# Fitting an antibody Fv to a flavin reductase family protein

The site on this alphaproteobacterial flavin reductase family protein posed a mixed chemical problem. Hydrophobic side chains lay among histidines, arginines and exposed backbone, so an antibody had to cover nonpolar surface while finding partners for the polar groups around it. All structures and binding changes described here were computed predictions, not laboratory measurements.

Target sequence: MAQVEIVCEPRFINSHSFRTTMSKFATGVAVLTSLHEGQRFGMTINSLTSVSLDPHQILVCLNQGSATGNAIRSSGRFAVNLLDRDQQDVARSFVGRDAKRFDCTACTTSVAGLPLVEGALAYLVCRVSDILPSGDHDIVIGDVVECWQRDGEPLVFYSGAYGSFESDALRLRACGTSA

Starting Fv: VH: EVQLVESGGGLVQPGGSLRLSCAASGFTFDDYYMNWVRQAPGKGLEWVGEIGSESNGGTTHYAESVKGRFTISRDDSKNSLYLQMNSLKTEDTAVYYCARDDIDNDLWYDPNDGEDPWGQGTTVTVSS VL: DIVMTQTPLSLSVTPGQPASISCKSSQSVKSGNGRNLQNWVLQKPGQSPQRLIYEASDRSSGVPDRFSGSGSGTDFTLKISRVEAEDVGVYYCMQSLNGLTFGQGTKLEIK

Backbone model:
């Protein structure tokens, strides 16, 4: 008789095991920006997901009660600024208390007046399509109305640390091996 | 795993000086605010001060009871936190703990968030 | 400075019975990112402090599920569903939004 895989060993779900398990999913890093009543808002996130190709939709997941999330709910608009490998300091400036945010980060503006992080690898400008609460976060679905990108390498987040991407082809050339 | 190990405690006379160290490992030390907390014999926990990361300006803040006498510094290349204590008083007698603050972000999946942020403490006794 | 106020300051509990500790902050400890920067810390007799709860409701690694935290903004509660002898010690409410400040502590004893 074939061995049946028995799921009888303890499988603990708690905050620690969930966070450590999910930390194995490498992500890009983005700064989410919005504008409400003349005030700029921004926060560092990594919960960006592509949702739909027709219409062009993405989502982000935001902790409920965040200042940026509240601004997005009120204004109906936001931008997602995908960070470049050399922008760790930008990512950190939108994190934590006493964060400098826009005081140390140069921005341009979208046609609609949203802050766009200078030097970013790419951006998506969105109109809110829906906001769906789920647990302790809100799922914000956005219709993409403007996008832009350039050549470069992304800032990466993995296992609680910032890093960068290197393709296998690029790594082999750096080691001095000609093909 | 997160580890914080305090050292440098001892017996010192009033008016003296002492320097405490905290060696950190198991996390990206540069990213975190770090704190000193103390506990006088038979008393509760009392915050001494904090130091931010370089990206948050590296600023320090102190409890009023120690302001002007204590200085917090850090050496990120050595993953080390320091407390320089000058003009010590008998009421500074305590166990001194180093403690890591949490990062306030919405970057999910940091395995360090669930780990105990406290060291084991080092004892400072100020007596004549 | 953010003041943390705990009630009660002392608890005497029969083993197996629930316990509850309240904490109020003088101002909201909710960060700009929406996180409640409130913690519960236990100091058992003769030991260093250990964190039980962070972000108001998340248990630290290794903390039994009989401990639960709740609350938001200014009002927080720690509950122990069934007190055990090993739970004796002093429980501190702590905020981490601006420095670290502690409540006076709640001493839990077995009746």
């Amino acid at each position: 008789m074939a061995q049946v895989e028995i799921v009888c060993e303890p499988r603990f779900i708690n905050s620690h095991s969930f966070r450590t398990t999910m930390s194995k999913f490498a992500t890009g890093v983005a700064v989410l920006t919005s504008l409400h009543e003349g005030q700029r808002f921004g926060m560092t996130i990594n919960s960006l997901t592509s949702v739909s190709l027709d219409p062009h939709q993405i989502l982000v997941c935001l902790n409920q009660g965040s200042a940026t999330g509240n601004a997005i709910r009120s204004s109906g608009r936001f931008a997602v600024n995908l960070l470049d490998r050399d922008q760790q300091d930008v990512a950190r400036s939108f994190v934590g208390r006493d964060a400098k945010r826009f005081d140390c980060t140069a921005c341009t503006t979208s046609v609609a007046g949203l802050p766009l992080v200078e030097g970013a690898l790419a951006y998506l400008v969105c109109r809110v399509s829906d906001i769906l609460p789920s647990g302790d976060h809100d799922i914000v679905i956005g219709d993409v109305v403007e996008c832009w990108q350039r050549d470069g390498e992304p800032l990466v987040f993995y296992s609680g640390a910032y890093g960068s991407f290197e393709s296998d082809a690029l790594r082999l050339r750096a080691c001095g091996t000609s093909a | 795993e997160v580890q914080l190990v305090e050292s440098g405690g001892g017996l010192v006379q009033p008016g003296g000086s002492l320097r405490l160290s905290c060696a950190a490992s198991g996390f990206t030390f540069d990213d975190y605010y770090m704190n000193w907390v103390r506990q006088a014999p038979g008393k509760g926990l009392e915050w001494v001060g904090e130091i931010g990361s370089e990206s948050n300006g590296g600023t320090t803040h102190y409890a009023e009871s120690v302001k002007g006498r204590f200085t917090i510094s850090r050496d990120d290349s050595k993953n080390s936190l320091y407390l320089q204590m000058n003009s010590l008083k008998t009421e500074d007698t305590a166990v001194y703990y180093c403690a890591r603050d949490d990062i306030d972000n919405d970057l999910w999946y940091d395995p360090n968030d669930g780990e105990d942020p406290w060291g084991q403490g080092t004892t400072v006794t100020v007596s004549s | 400075d953010i003041v943390m106020t705990q009630t009660p300051l002392s608890l005497s509990v029969t083993p197996g019975q629930p316990a509850s500790i309240s904490c109020k902050s003088s101002q909201s400890v909710k960060s700009g990112n929406g996180r409640n920067l409130q913690n519960w810390v236990l100091q058992k007799p003769g030991q260093s402090p250990q964190r039980l709860i962070y972000e108001a409701s998340d248990r630290s690694s290794g903390v039994p599920d009989r401990f639960s935290g709740s609350g938001s903004g200014t009002d927080f509660t720690l509950k122990i569903s069934r007190v055990e002898a090993e739970d004796v010690g002093v429980y501190y409410c702590m905020q981490s939004l601006n420095g670290l400040t502690f409540g006076q502590g709640t001493k839990l004893e077995i009746k």

Numbering runs sequentially along each chain, and residues without a heavy-chain or light-chain label belong to the target. Each variant was made from the best design so far, called the template.

## 1. Heavy-chain S55P + light-chain D58N

Heavy-chain Ser55 in CDR-H2 rested against Arg92, while light-chain Asp58 in CDR-L2 hydrogen-bonded to Ser15 and formed a salt bridge with Arg19. Against the template, the variant roughly tied on predicted affinity and was not kept. Proline preserved the Arg92 contact, and asparagine held Ser15 but lost the salt bridge, apparently a tolerable loss in this pairing.

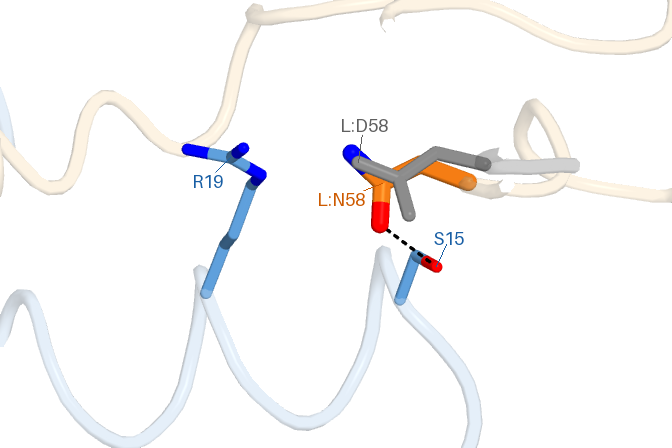
Light-chain D58N is shown near Ser15 and Arg19, with the old side chain gray, the new one orange and target residues blue. Each close-up shows one of several predicted models, with close polar atoms joined by dashes; only those that persist from model to model count as bonds in the text.

## 2. Heavy-chain L107D + light-chain S61L

Heavy-chain Leu107 in CDR-H3 nestled among Thr44, Ile45, Asn46, Phe157 and Tyr162, and light-chain Ser61 in CDR-L2 touched His16. The pair seemed to hurt modelled binding and was dropped. Light-chain Leu61 still touched His16, but the aspartate traded all its predecessor's packing for a hydrogen bond to His137. A carboxylate probably suited this largely hydrophobic pocket poorly.

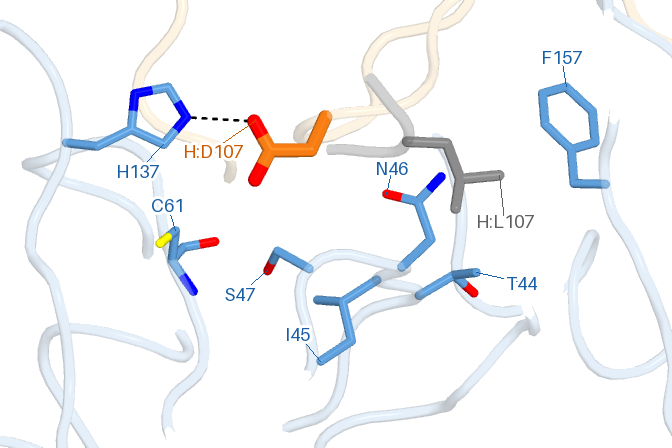
Heavy-chain L107D is shown with Ile45, Asn46, His137 and Phe157.

## 3. Heavy-chain S55P + W108K

Heavy-chain Ser55 touched Arg92, while heavy-chain Trp108 in CDR-H3 lay against Cys61 and His137, hydrogen-bonding to the latter and, through its backbone, to Asn46. With these edits, the complex was predicted to be far more stable, and the variant became the template.

Proline stayed against Arg92, and lysine kept the Asn46 and His137 interactions while leaving Cys61. Heavy-chain Glu115 and light-chain Asn98 gained hydrogen bonds to His16 and Arg97, respectively. The earlier tie involving S55P pointed toward the slimmer, flexible lysine as the cause, although neither edit was tested alone.

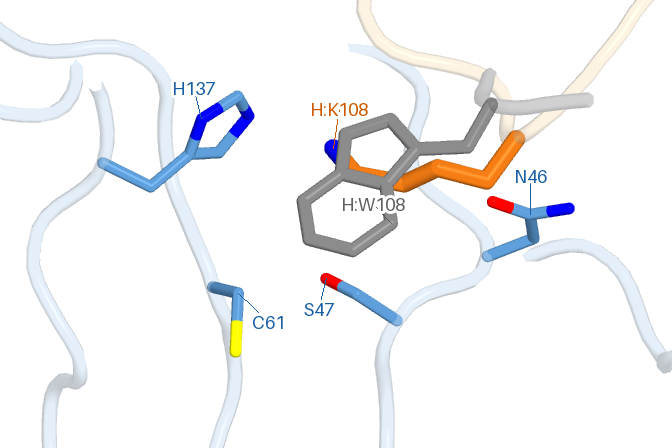
Heavy-chain W108K is shown with Asn46, Cys61 and His137.

## 4. Heavy-chain N105T + D106N + D113Y

In CDR-H3, heavy-chain Asn105 touched Val95 and heavy-chain Asp113 paired with Arg19. Heavy-chain Asp106 contacted Met43 and hydrogen-bonded to His137 and the Asn63 backbone. The variant won on predicted affinity, and all three edits were carried forward.

Threonine only grazed Val95, asparagine retained just the Met43 contact, and tyrosine lay against Arg19. Light-chain Arg35 also reached Asn63. The loss of polar bonds did not explain the gain, but removing two charges from an acidic loop may have made it cheaper to bury.

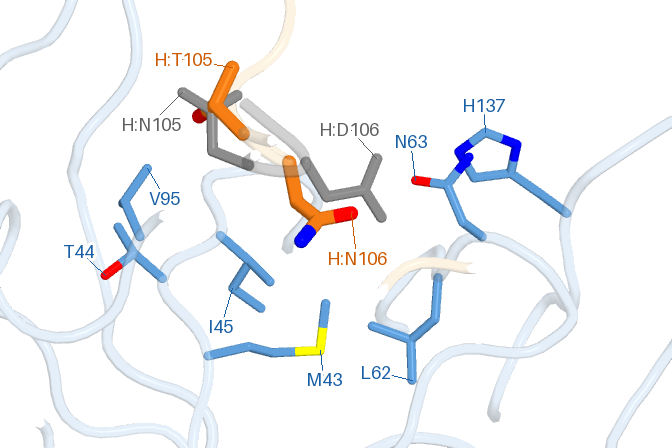
Heavy-chain D106N + N105T is shown with Met43, Asn63, Val95 and His137.

## 5. Heavy-chain S53T + K108W + D110L

Heavy-chain Ser53 in CDR-H2 had no lasting target contact, heavy-chain Lys108 engaged Asn46 and His137, and heavy-chain Asp110 in CDR-H3 touched Gly160. The combination seemed to hurt computed binding badly and was discarded. Threonine stayed clear of the target, leucine met Phe157, and tryptophan pressed against Ser47, Cys61 and His137 without the histidine hydrogen bond. Losing that bond may have contributed.

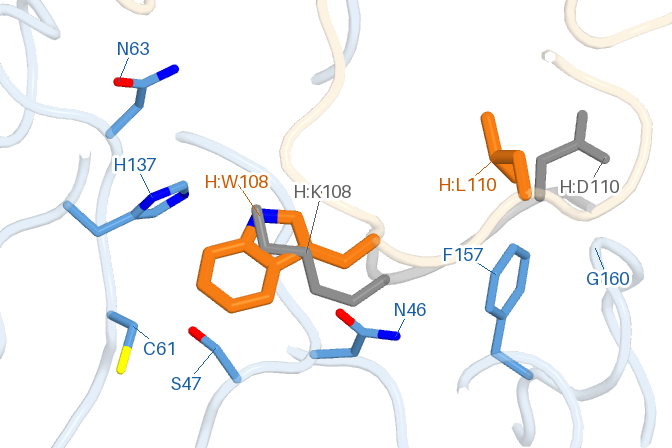
Heavy-chain K108W + D110L is shown with Cys61, His137, Phe157 and Gly160.

## 6. Heavy-chain N106D + K108G

Heavy-chain Asn106 rested on Met43, and the heavy-chain Lys108 side chain held His137. With both replaced, the modelled complex was far less stable, so the template stood. Aspartate recovered its bonds to His137 and the Asn63 backbone, while glycine kept only the backbone bond to Asn46. The recovered bonds apparently could not offset a missing lysine and a more negative loop.

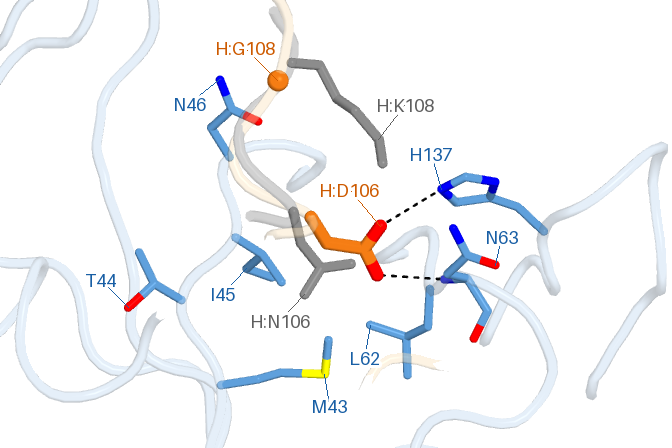
Heavy-chain N106D + K108G is shown with Met43, Asn46, Asn63 and His137.

## 7. Heavy-chain T105S + N106D + K108Q

Heavy-chain Thr105 brushed Val95, heavy-chain Asn106 touched Met43, and heavy-chain Lys108 engaged Asn46 and His137. The variant lost heavily on predicted affinity and was dropped. Serine remained marginal, aspartate again bonded to Asn63 and His137, and glutamine kept only the backbone bond. A long, neutral polar side chain seemed no substitute for lysine, at least alongside this aspartate.

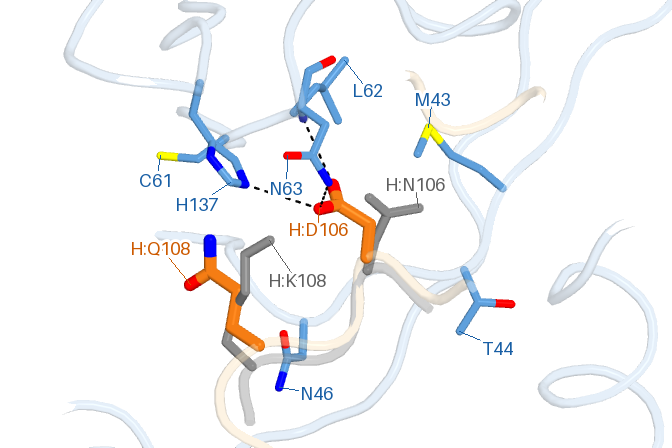
Heavy-chain N106D + K108Q is shown with Met43, Asn46, Asn63 and His137.

## 8. Heavy-chain G52L + light-chain G32D

Heavy-chain Gly52 in CDR-H2 made no persistent contact, and light-chain Gly32 in CDR-L1 shared a backbone hydrogen bond with Ala67. The pair seemed to help modelled binding and entered the template.

Aspartate kept that bond and added packing against Ala67, while leucine only skimmed Asp98. Nearby, heavy-chain Pro55 reached Asp89, and heavy-chain Asn56 gained a bond to the Arg92 backbone while losing one to Ala99. Either the added packing or a resettled CDR-H2 could have been responsible.

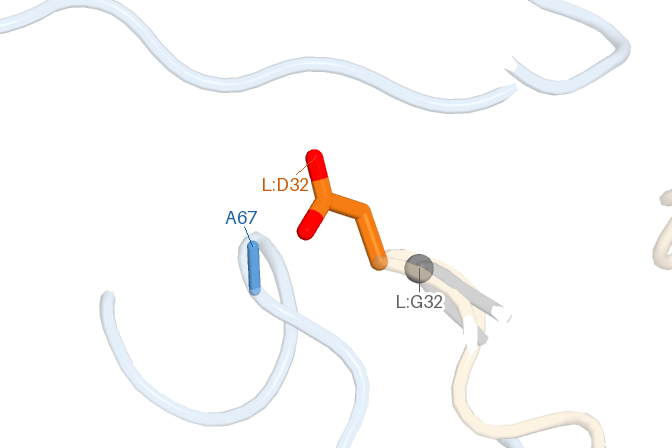
Light-chain G32D is shown beside Ala67.

## 9. Heavy-chain Y109F + light-chain D58A

Heavy-chain Tyr109 in CDR-H3 lay across the helical residues Phe18, Arg19 and Met22, while light-chain Asp58 bonded to Ser15 and Arg19. The edited complex was predicted to be less stable and was set aside. Phenylalanine preserved the packing and added a backbone bond to Gly160, but alanine scarcely reached either former partner. Since D58N had retained Ser15 in a tied variant, losing that interaction was a plausible cost, though the missing tyrosine hydroxyl could also have mattered.

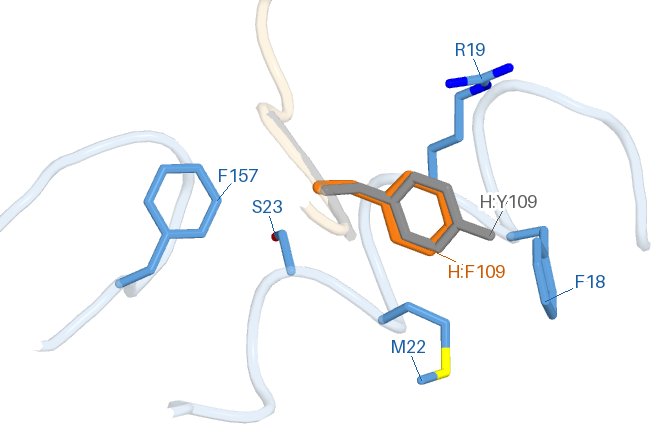
Heavy-chain Y109F is shown with Phe18, Arg19 and Met22.

## 10. Heavy-chain Y109R + P111H

Heavy-chain Tyr109 covered the same helix, and nearby heavy-chain Pro111 sat against Ser23 and Ser159. The variant lost by a wide margin on predicted affinity and was discarded. Arginine made only glancing contact with Arg19 and Ser23, histidine shifted to Thr20, and heavy-chain Lys108 lost its His137 bond. The loop had probably lost its seating against the helix.

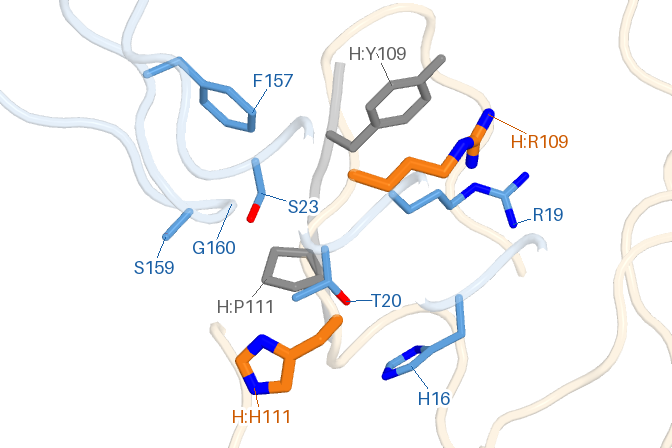
Heavy-chain Y109R + P111H is shown with Arg19, Thr20, Ser23 and Ser159.

## 11. Heavy-chain N56K + K108P

Heavy-chain Asn56 in CDR-H2 hydrogen-bonded to the backbones of Arg92, Val95 and Lys100, while heavy-chain Lys108 held Asn46 and His137. These edits seemed to hurt computed binding severely and were not kept. The new lysine bonded to the Ser93 and Val95 backbones and paired with Asp98, but approached the like-charged Arg101. Proline, which lacks a backbone NH, lost both Asn46 and His137 and bonded to Arg19 instead. Either disruption could have been costly.

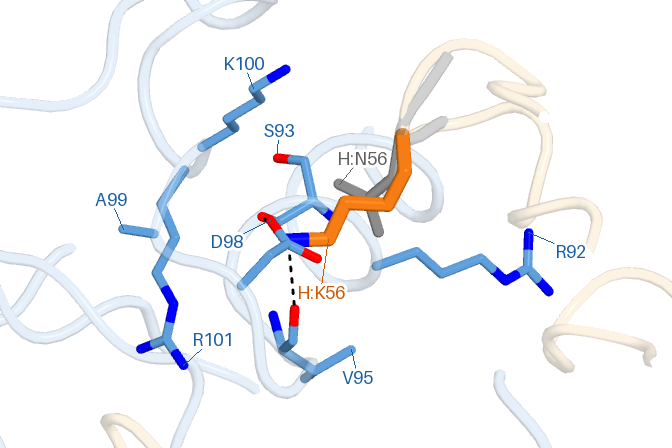
Heavy-chain N56K is shown with Arg92, Val95, Asp98 and Arg101.

## 12. Heavy-chain N56E + light-chain G34I

Heavy-chain Asn56 held its backbone network, and light-chain Gly34 in CDR-L1 skirted Asn63 through Ser66. With these edits, the complex was expected to be far less stable, leaving the template unchanged. Isoleucine settled against Gln64, Gly65 and Ser66, while glutamate exchanged the network for Gly96 packing and an Ala99 backbone bond. Both replacements of this asparagine hinted that its compact amide fitted best, although neither was isolated.

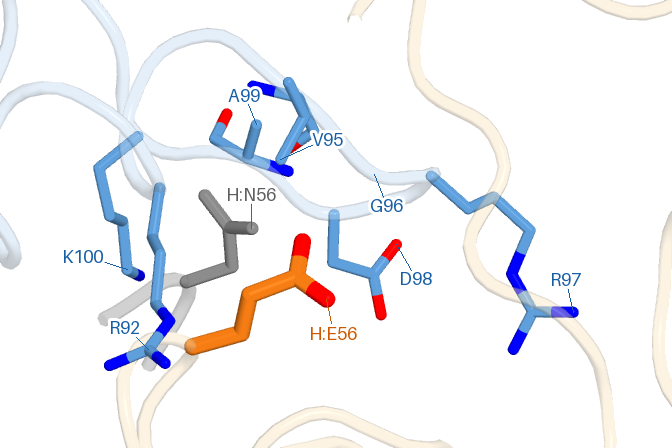
Heavy-chain N56E is shown with Arg92, Val95, Gly96, Ala99 and Lys100.

## 13. Heavy-chain D30I + D110Y + light-chain N33K

Heavy-chain Asp30 in CDR-H1 had no consistent partner, heavy-chain Asp110 touched Gly160, and light-chain Asn33 in CDR-L1 touched Met43. The variant roughly tied on predicted affinity and was not adopted. Isoleucine grazed Arg92, tyrosine added Phe157, and lysine moved to Val95 and Gly96, near the positive Arg101. Heavy-chain Asn56 lost its Arg92 and Val95 bonds, so gains and losses may have cancelled.

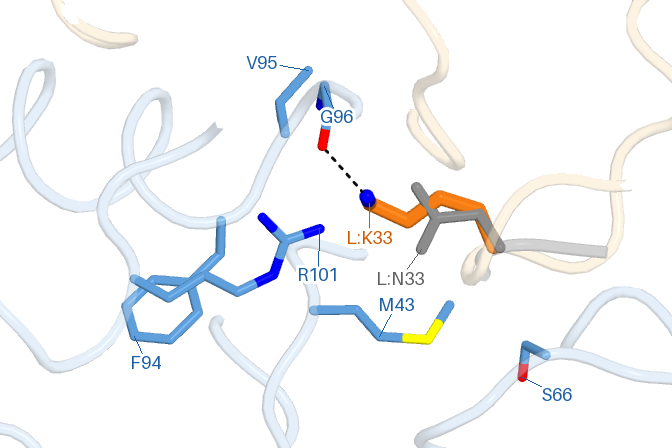
Light-chain N33K is shown with Met43, Val95, Gly96 and Arg101.

## 14. Heavy-chain P55R + N106S + light-chain S31Q

Heavy-chain Pro55 rested against Asp89 and Arg92, heavy-chain Asn106 touched Met43, and light-chain Ser31 in CDR-L1 brushed Gly65. The set seemed to hurt modelled binding greatly and was dropped. Arginine paired with Asp89 but lay close to Arg92, serine left Met43 for the Thr44 backbone, and glutamine remained peripheral. Charge repulsion and lost packing may have outweighed the new salt bridge.

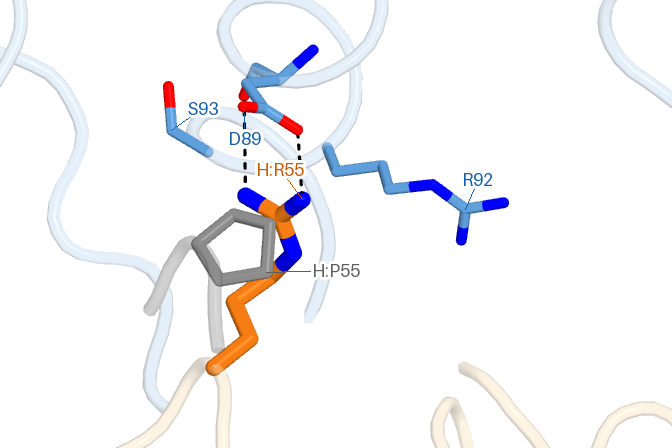
Heavy-chain P55R is shown with Asp89, Arg92 and Ser93.

## 15. Heavy-chain T28Y + D31N

In CDR-H1, heavy-chain Thr28 lightly touched Arg92 and Gly160, and heavy-chain Asp31 formed a salt bridge with Arg92. The edited complex was predicted to be about as stable as before, and the template stayed. Tyrosine lay against Gly160 and Ala161, while asparagine bonded to the Gly160 backbone and touched Tyr162. These contacts may have compensated for the lost salt bridge.

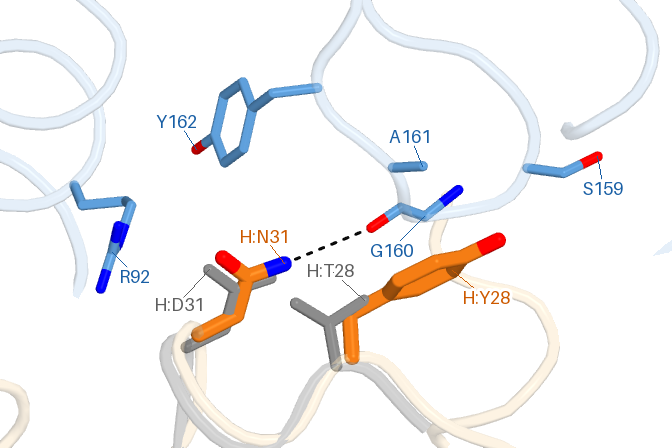
Heavy-chain D31N + T28Y is shown with Arg92, Gly160, Ala161 and Tyr162.

## The final design and what the target wants

Variant 8 was the best overall, with predicted binding far better than the starting Fv's and a confidently modelled interface. It carried heavy-chain G52L + S55P + N105T + D106N + W108K + D113Y and light-chain G32D.

Final Fv: VH: EVQLVESGGGLVQPGGSLRLSCAASGFTFDDYYMNWVRQAPGKGLEWVGEILSEPNGGTTHYAESVKGRFTISRDDSKNSLYLQMNSLKTEDTAVYYCARDDIDTNLKYDPNYGEDPWGQGTTVTVSS VL: DIVMTQTPLSLSVTPGQPASISCKSSQSVKSDNGRNLQNWVLQKPGQSPQRLIYEASDRSSGVPDRFSGSGSGTDFTLKISRVEAEDVGVYYCMQSLNGLTFGQGTKLEIK

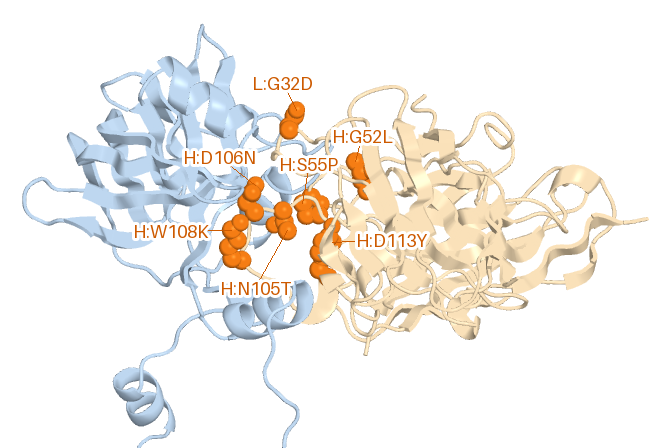
The final complex is shown with the target pale blue, the binder pale orange and side chains that differ from the start as orange spheres.

Because edits always came in groups, preferences at single positions remain inferences. The predictions favored an interface centered on CDR-H3, with hydrophobic heavy-chain Leu107 among Ile45, Phe157 and Tyr162, heavy-chain Lys108 at Asn46 and His137, and neutral heavy-chain Asn106 against Met43. They also favored heavy-chain Tyr109 and heavy-chain Pro111 seated against the target helix.

Around that core, the preferred designs had heavy-chain Pro55 beside Arg92, the amide of heavy-chain Asn56 facing exposed backbone, and a hydrogen-bonding partner for Ser15 at light-chain position 58. CDR-H1 appeared more tolerant of change. The predictions argued against putting charge in the leucine pocket, replacing heavy-chain Lys108, returning acidity to the CDR-H3 tip, or placing long charged side chains at heavy-chain positions 55, 56 and 109, even when a new salt bridge formed.